# Mutating a minibinder against a Gigasporaceae kinase-like protein

The target is a kinase-like domain-containing protein from Gigasporaceae.

Target sequence: MLVLQFANGGNLRNYLQSKQKDGIYKNSWAEIIRISTEITNGLKYLHDRGTIHRDLHSKNILMNDDKALIADFGISKNELEMTVTGSNIAGMPAYIEPQCLINENGKRDRKSDIYSLGVLLWELTSGVPPFHNFGTLIIVIKISKNEREKVVPNTPTNYVNLYKKCWSTDPNNRPELKDVLFELKKLAEEETIEFITNEINNGPEQSPMNLM

Starting binder: QDEDFSGFTRAQLEERIKAAADDVSREGGQEVVVEVPPSVTNKQIQEELNSLIRAARMLRYLARLQ

Backbone model:
Amino acid sequence: MLVLQFANGGNLRNYLQSKQKDGIYKNSWAEIIRISTEITNGLKYLHDRGTIHRDLHSKNILMNDDKALIADFGISKNELEMTVTGSNIAGMPAYIEPQCLINENGKRDRKSDIYSLGVLLWELTSGVPPFHNFGTLIIVIKISKNEREKVVPNTPTNYVNLYKKCWSTDPNNRPELKDVLFELKKLAEEETIEFITNEINNGPEQSPMNLM
Amino acid sequence: QDEDFSGFTRAQLEERIKAAADDVSREGGQEVVVEVPPSVTNKQIQEELNSLIRAARMLRYLARLQ
């Protein structure tokens, strides 16, 4: 018997893929806000108990019926085991805060998880992994130049402002989770859109040959 | 934290950016070449140099996670 609960809906990456048809991602805005809120609540639960996730991305969000639950695989094991099994997901470097921009040997902390949360909030609007057409080296170079993914057209402005604050290069500009939840509550009460739609570009990956 | 290259000559900046590109190539496992045409300003070189330094640091960090 598994020690953890069963998640019979797969993970968030699978859920987002299931919302794609003929190259178009479409999802209910109310569902995006609900899922955003459930992820943020799960993360706040961990942080309130002194736990930092360190590996937050869409394959680590389990979907059980209508609920999003954070999987605790990286924290319930040591970091070496997590490193050995590897995270082989598209866009993985883009979920990781650019700690090299703050200090060379910086450790992950609560603000690192908030950065990853910001990327997840964007992914809910796009339906695709961050920088999904690019390999690791290109993604790293983009992030090192402070590039982020493009806003999905028609995303409500306050949601965009929220995830952009979360993925700030400077951790001091990233909000606390209580403030993220407050903004999500306001967004849930806001009359904006019924659906978000994104045309998925599956263009070929471009490798950098010269950077100037 | 970005490094301060104010006071570096053009020749020094060109030497440093080549070294930074080599570092990224080594850490990324793919050749990265930086060419500095005459029209590129020293300020642009300094900005690109710091970007490459950050990229190399991130690549080393990712390698420790693997």

Every structure here, and every gain, loss or lack of change in binding, is a computational estimate rather than a measurement.

1. Should we worry about what R54K and R64I together do to binding? Yes, it is predicted to worsen. Both sit in the binder's second helix, where R54 rests against target S144 and hydrogen-bonds to its backbone, while R64 has no steady partner. The variant cannot be placed reliably on the target. Lysine is shorter and may miss that hydrogen bond, but the paired mutations cannot be judged separately. The starting design remains the parent.

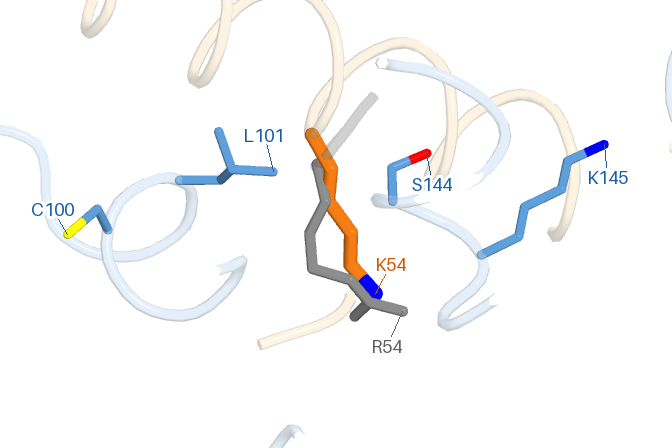
R54K beside target C100, L101, S144 and K145, with the old side chain in gray, the new one in orange and target residues in blue. Only one of the repeated predictions is pictured each time, with dashes for its possible hydrogen bonds; the text goes by what most predictions agree on, which may be fewer bonds.

2. Does E48I make this a weaker binder? Yes, the prediction is weaker. In the second helix, binder E48 forms a salt bridge with target K145 and lies against target L211 and M212. With isoleucine, no dependable binding arrangement emerges. A hydrophobic side chain might suit the leucine and methionine, but it cannot pair with lysine's charge, which probably matters more. The mutation is dropped.

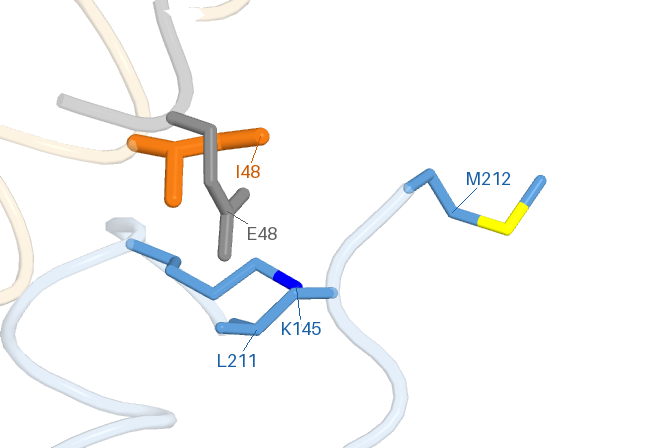
E48I with target K145, L211 and M212.

3. What verdict do E35P and R57K earn as a pair? Neutral, with predicted binding about level. Binder loop position 35 only grazes target M212, whether it holds glutamate or proline. In the second helix, R57 leans on target E104, whereas K57 just brushes target L101. Lysine keeps a long, positively charged side chain, which may be why the exchange is tolerated. Neither mutation is kept.

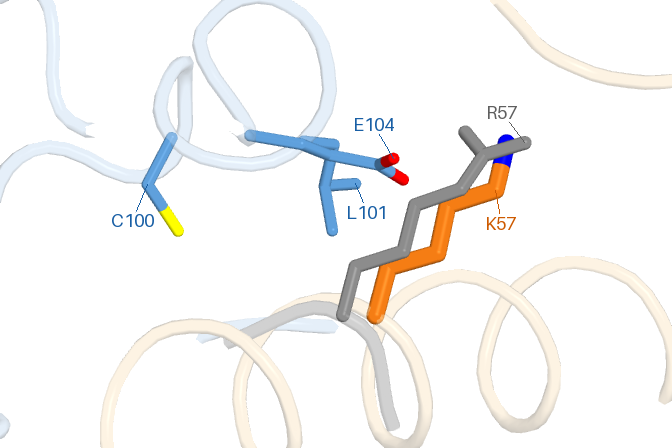
R57K near target C100, L101 and E104.

4. What does L62F do to the strength of the complex? It is expected to weaken it. Binder L62, late in the second helix, sits against target M92 and P93, and the phenylalanine variant has no trustworthy position on the target. Both side chains are hydrophobic, so shape is the likely problem: a broad, rigid ring may not fit where leucine does. The parent keeps L62.

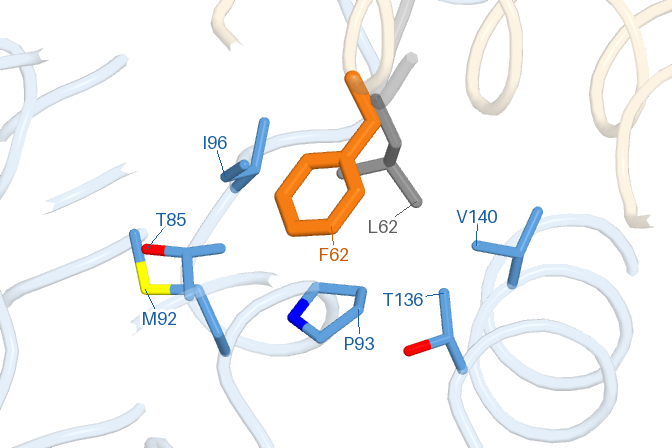
L62F among target residues including M92, P93, I96 and V140.

5. Does binding survive I17E and L65T intact? No, it is computed to weaken. Binder I17, in the first helix, barely reaches target M212, and L65, at the end of the second, skims target I96 and R108. The variant's placement is uncertain, and such light contacts do little to explain why. Both mutations make a hydrophobic position polar, which could disturb the binder's own fold. Both are discarded.

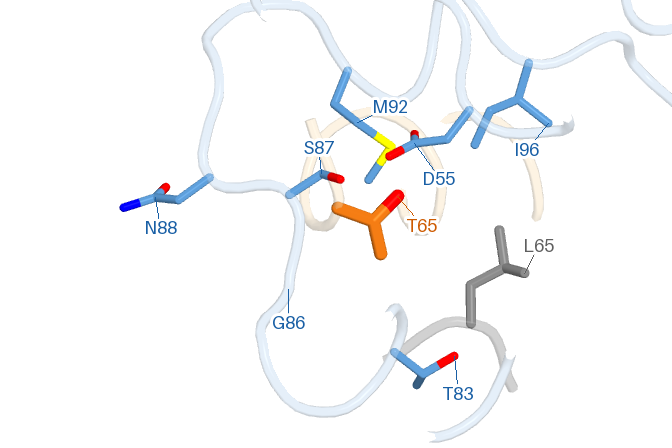
L65T, laid onto the parent's pose, near target residues including T83, M92 and I96.

6. Should we worry about what R26A and E48S do to binding? Yes, the model expects it to suffer. Binder R26, in the first helix, makes no lasting contact, whereas E48 pairs with target K145 and touches target L211 and M212. No convincing complex is found for the variant. Short, uncharged serine cannot make the salt bridge, which fits the E48I result, although R26A may also contribute. The parent is unchanged.

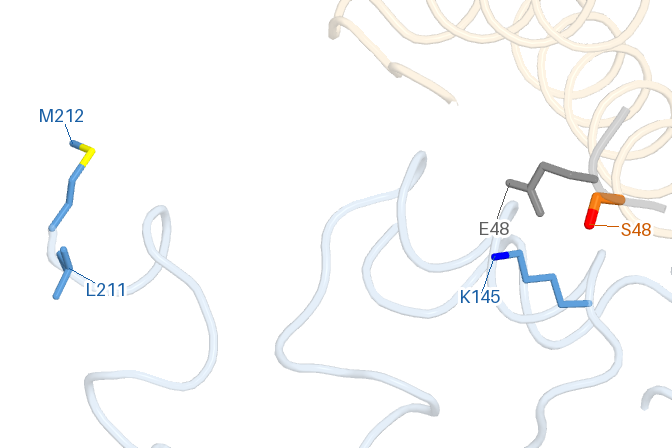
E48S with target K145, L211 and M212.

7. Does V33T weaken this binder's hold on the target? No, predicted binding is essentially unchanged. Valine and threonine at this binder loop position both make only glancing contact with target M209, N210 and L211. Neighbouring binder V32 picks up a contact with target L137, to no evident benefit. Threonine has nearly the shape of valine, so a quiet result is plausible. The parent retains V33.

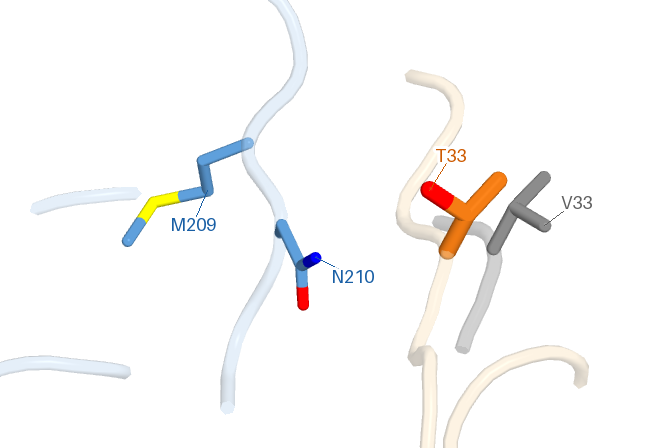
V33T beside target M209 and N210.

8. What verdict does E35D deserve? Neutral; computed binding stays about flat. The mutation shortens a side chain in the binder's loop while preserving its negative charge, and both versions scarcely meet target M212. As with the proline variant, the target seems to ask little of this side chain. The mutation is not adopted.

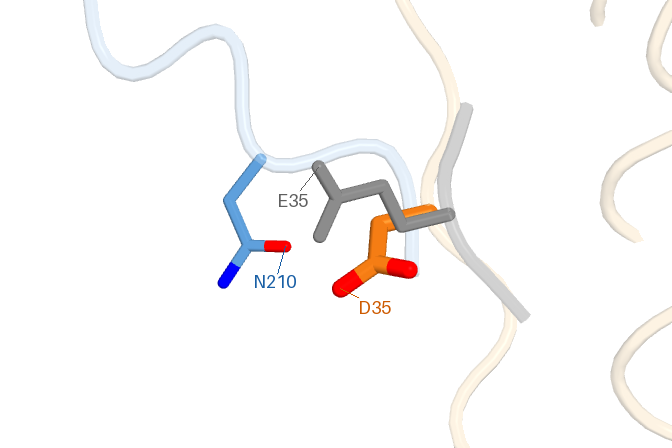
E35D beside target N210.

9. How does A55T affect the strength of the complex? The prediction is that it weakens it. Binder A55, in the second helix, lightly touches V140, I141 and S144 on a target helix. With threonine, the model cannot settle on how the two proteins meet. Light contact need not mean spare room: a branched side chain may hold the helices apart, and threonine also favors a helix less than alanine does. A55 stays.

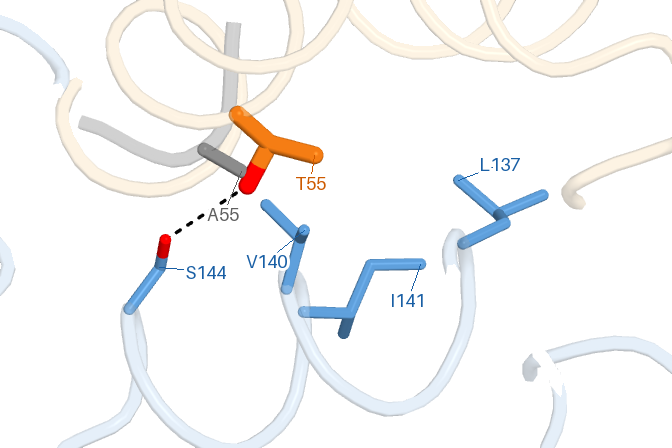
A55T facing target L137, V140, I141 and S144.

10. Does binding come through Q30F intact? No, it is predicted to decline. Binder Q30 lies in a loop and rests on target L137, while the phenylalanine variant yields no reliable bound structure. A ring beside a leucine looks reasonable chemically, but this spot may need glutamine's slimmer, more flexible or more polar side chain. The parent keeps Q30.

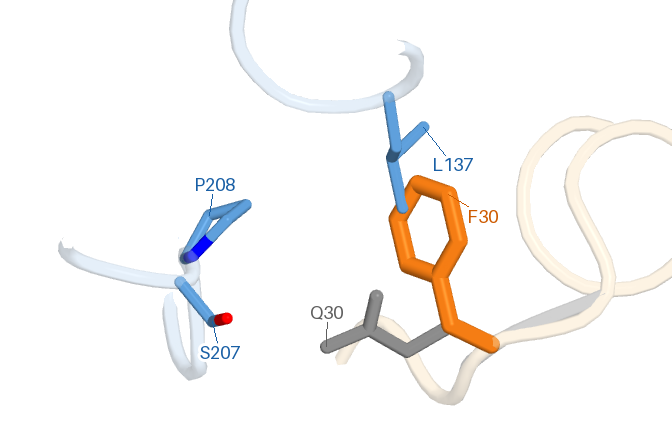
Q30F, laid onto the parent's pose, near target L137, S207 and P208.

11. Is Q1M any cause for concern about binding? No, it seems to leave predicted binding alone. At the binder's N-terminus, glutamine brushes target C100, I102 and N103, whereas methionine settles against I102. Elsewhere, binder V32 loses its contact with target L211. The gain and loss may cancel, or a contact from a mobile chain end may be worth little. The mutation is set aside.

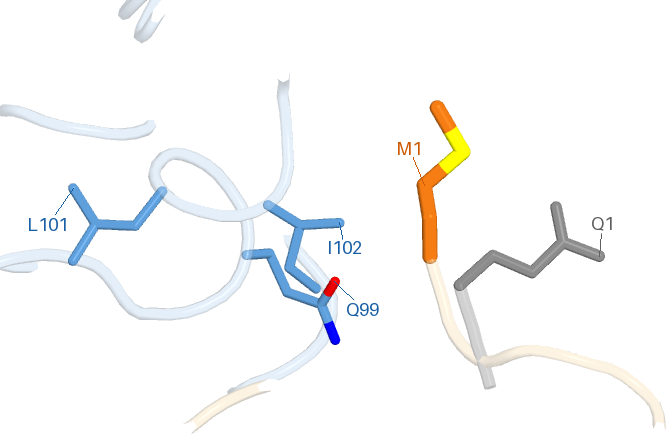
Q1M near target Q99, L101 and I102.

12. Does Y61M make this a weaker binder? No, a stronger one by prediction. In the second helix, binder Y61 lies against target I96 and Q99 and hydrogen-bonds to target R108. Methionine gives these up and rests on target L101. Binder L62 also gains L101, binder R57 gains target I102, and binder I45 reaches target M212. The flexible, nonpolar side chain probably lets the helix fit against the hydrophobic L101 and I102, outweighing the lost hydrogen bond. This variant becomes the parent.

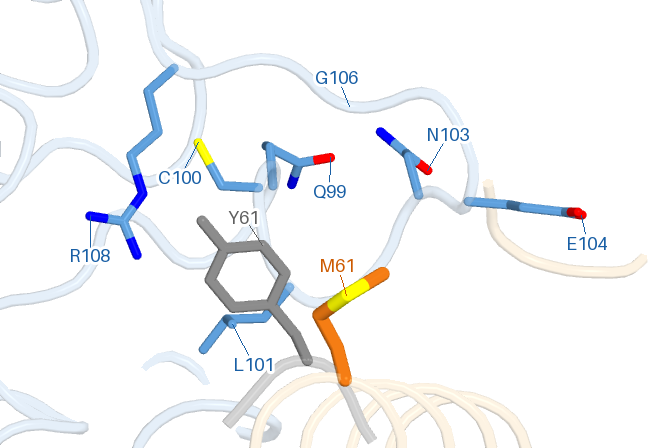
Y61M among target residues including Q99, L101, E104 and R108.

13. What is the verdict on E48T combined with S51L? Strongly unfavorable; predicted binding falls a long way. In the parent's second helix, E48 pairs with target K145 and touches target L211 and M212, while S51 makes a backbone hydrogen bond with target S144. The variant has no credible docked position. Threonine removes the charge, as the earlier mutations at 48 did, and bulky leucine may crowd the target helix, though their shares of the loss are unknown. Neither is carried forward.

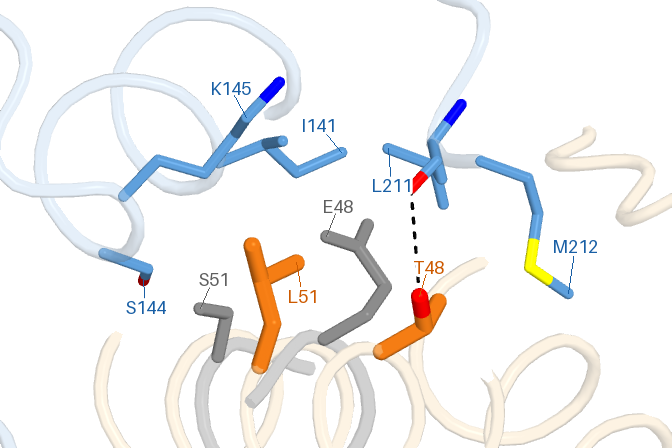
E48T and S51L with target I141, S144, K145, L211 and M212.

14. What does V33T do to the strength of the complex when the parent carries M61? It is predicted to strengthen it. Binder V33 only skims target M209 and L211, but T33 forms a backbone-to-backbone hydrogen bond with M209, while binder I45 loses target M212. Since the bond involves main-chain atoms, threonine presumably helps by positioning the loop. The same mutation was neutral with Y61, so its value appears to depend on the rest of the binder. T33 joins M61 in the parent.

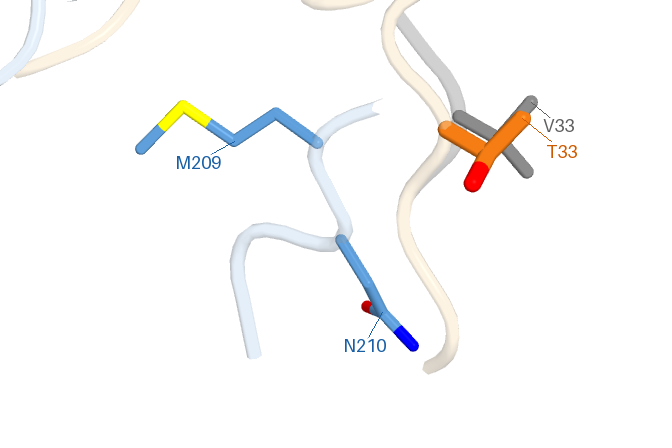
V33T in the M61 parent, beside target M209 and N210.

15. Does binding survive R57I intact? No, it is computed to weaken sharply. Arginine and isoleucine at this second-helix position both lie against target I102, and binder I17 even gains a contact with target M212, so the contacts do not explain the loss. Given that lysine was tolerated in an earlier pair, a long, positive side chain may matter here, perhaps because target E104 is nearby. The parent keeps R57.

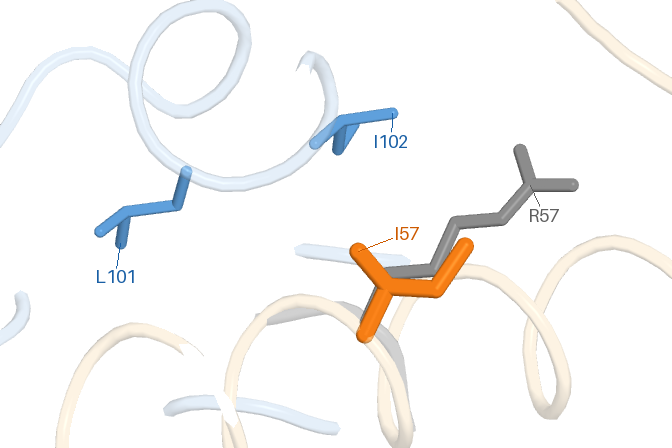
R57I beside target L101 and I102.

16. Should we worry about what E35D and V40A do to binding? No, together they should enhance it, according to the prediction. Both lie in the binder's loop. E35 grazes target N210 and M212, and D35 grazes L211 and M212. V40 presses on M212, which A40 hardly reaches. Elsewhere, binder R54 gains packing against target S144 and binder E48 loses it against L211. Smaller side chains may let the binder reseat, but the contacts offer no clear cause. E35D was neutral in an earlier parent and V40A is untested alone, so neither can take the credit. Both are kept.

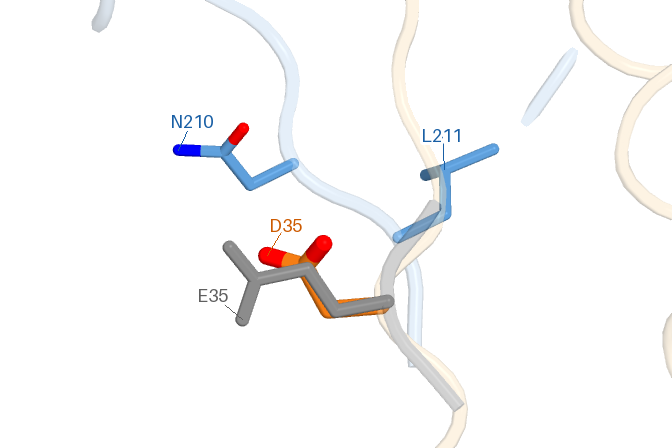
E35D near target N210 and L211.

The best design overall carries V33T, E35D, V40A and Y61M. It is predicted to bind far better than the starting design, with a confidently modelled interface.

Final binder: QDEDFSGFTRAQLEERIKAAADDVSREGGQEVTVDVPPSATNKQIQEELNSLIRAARMLRMLARLQ

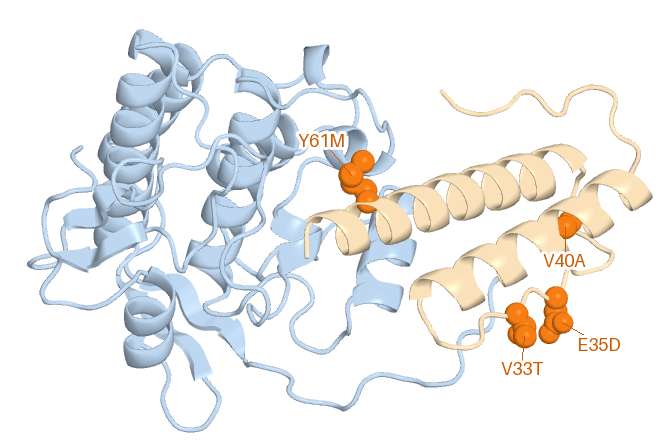
The whole final complex, with the target in pale blue, the binder in pale orange and the side chains that differ from the start as orange spheres.

The predictions favor a binder whose second helix lays nonpolar side chains across the target's helical surface. Binder M58 spans target L101, I102, V140, I143 and S144, binder L59 covers target L137 and V140, and binder L62 meets target P93 and L101. Fit appears to matter as much as hydrophobicity. Methionine is preferred to tyrosine at 61, leucine to phenylalanine at 62, and a small alanine to threonine at 55, opposite target I141.

Around that core, the modelled interface favors keeping the polar partners. Binder position 48 wants an acidic side chain for target K145, since every variant without one fares worse. Binder S51 and R54 hydrogen-bond with target S144, and R64 forms a salt bridge with target E104 in the final design, although these three were only mutated in pairs. Position 57 appears to want a long, positive side chain.

The target's C-terminal residues provide a further grip. Binder T33 pairs through its backbone with target M209 and L211, while nonpolar binder V32, V34, P37 and L52 gather around target L211 and M212. Position 35 is forgiving, and alanine is acceptable at 40 alongside D35. The predictions advise against removing the charge at 48, placing isoleucine at 57 or threonine at 55, and putting phenylalanine at 30 or 62.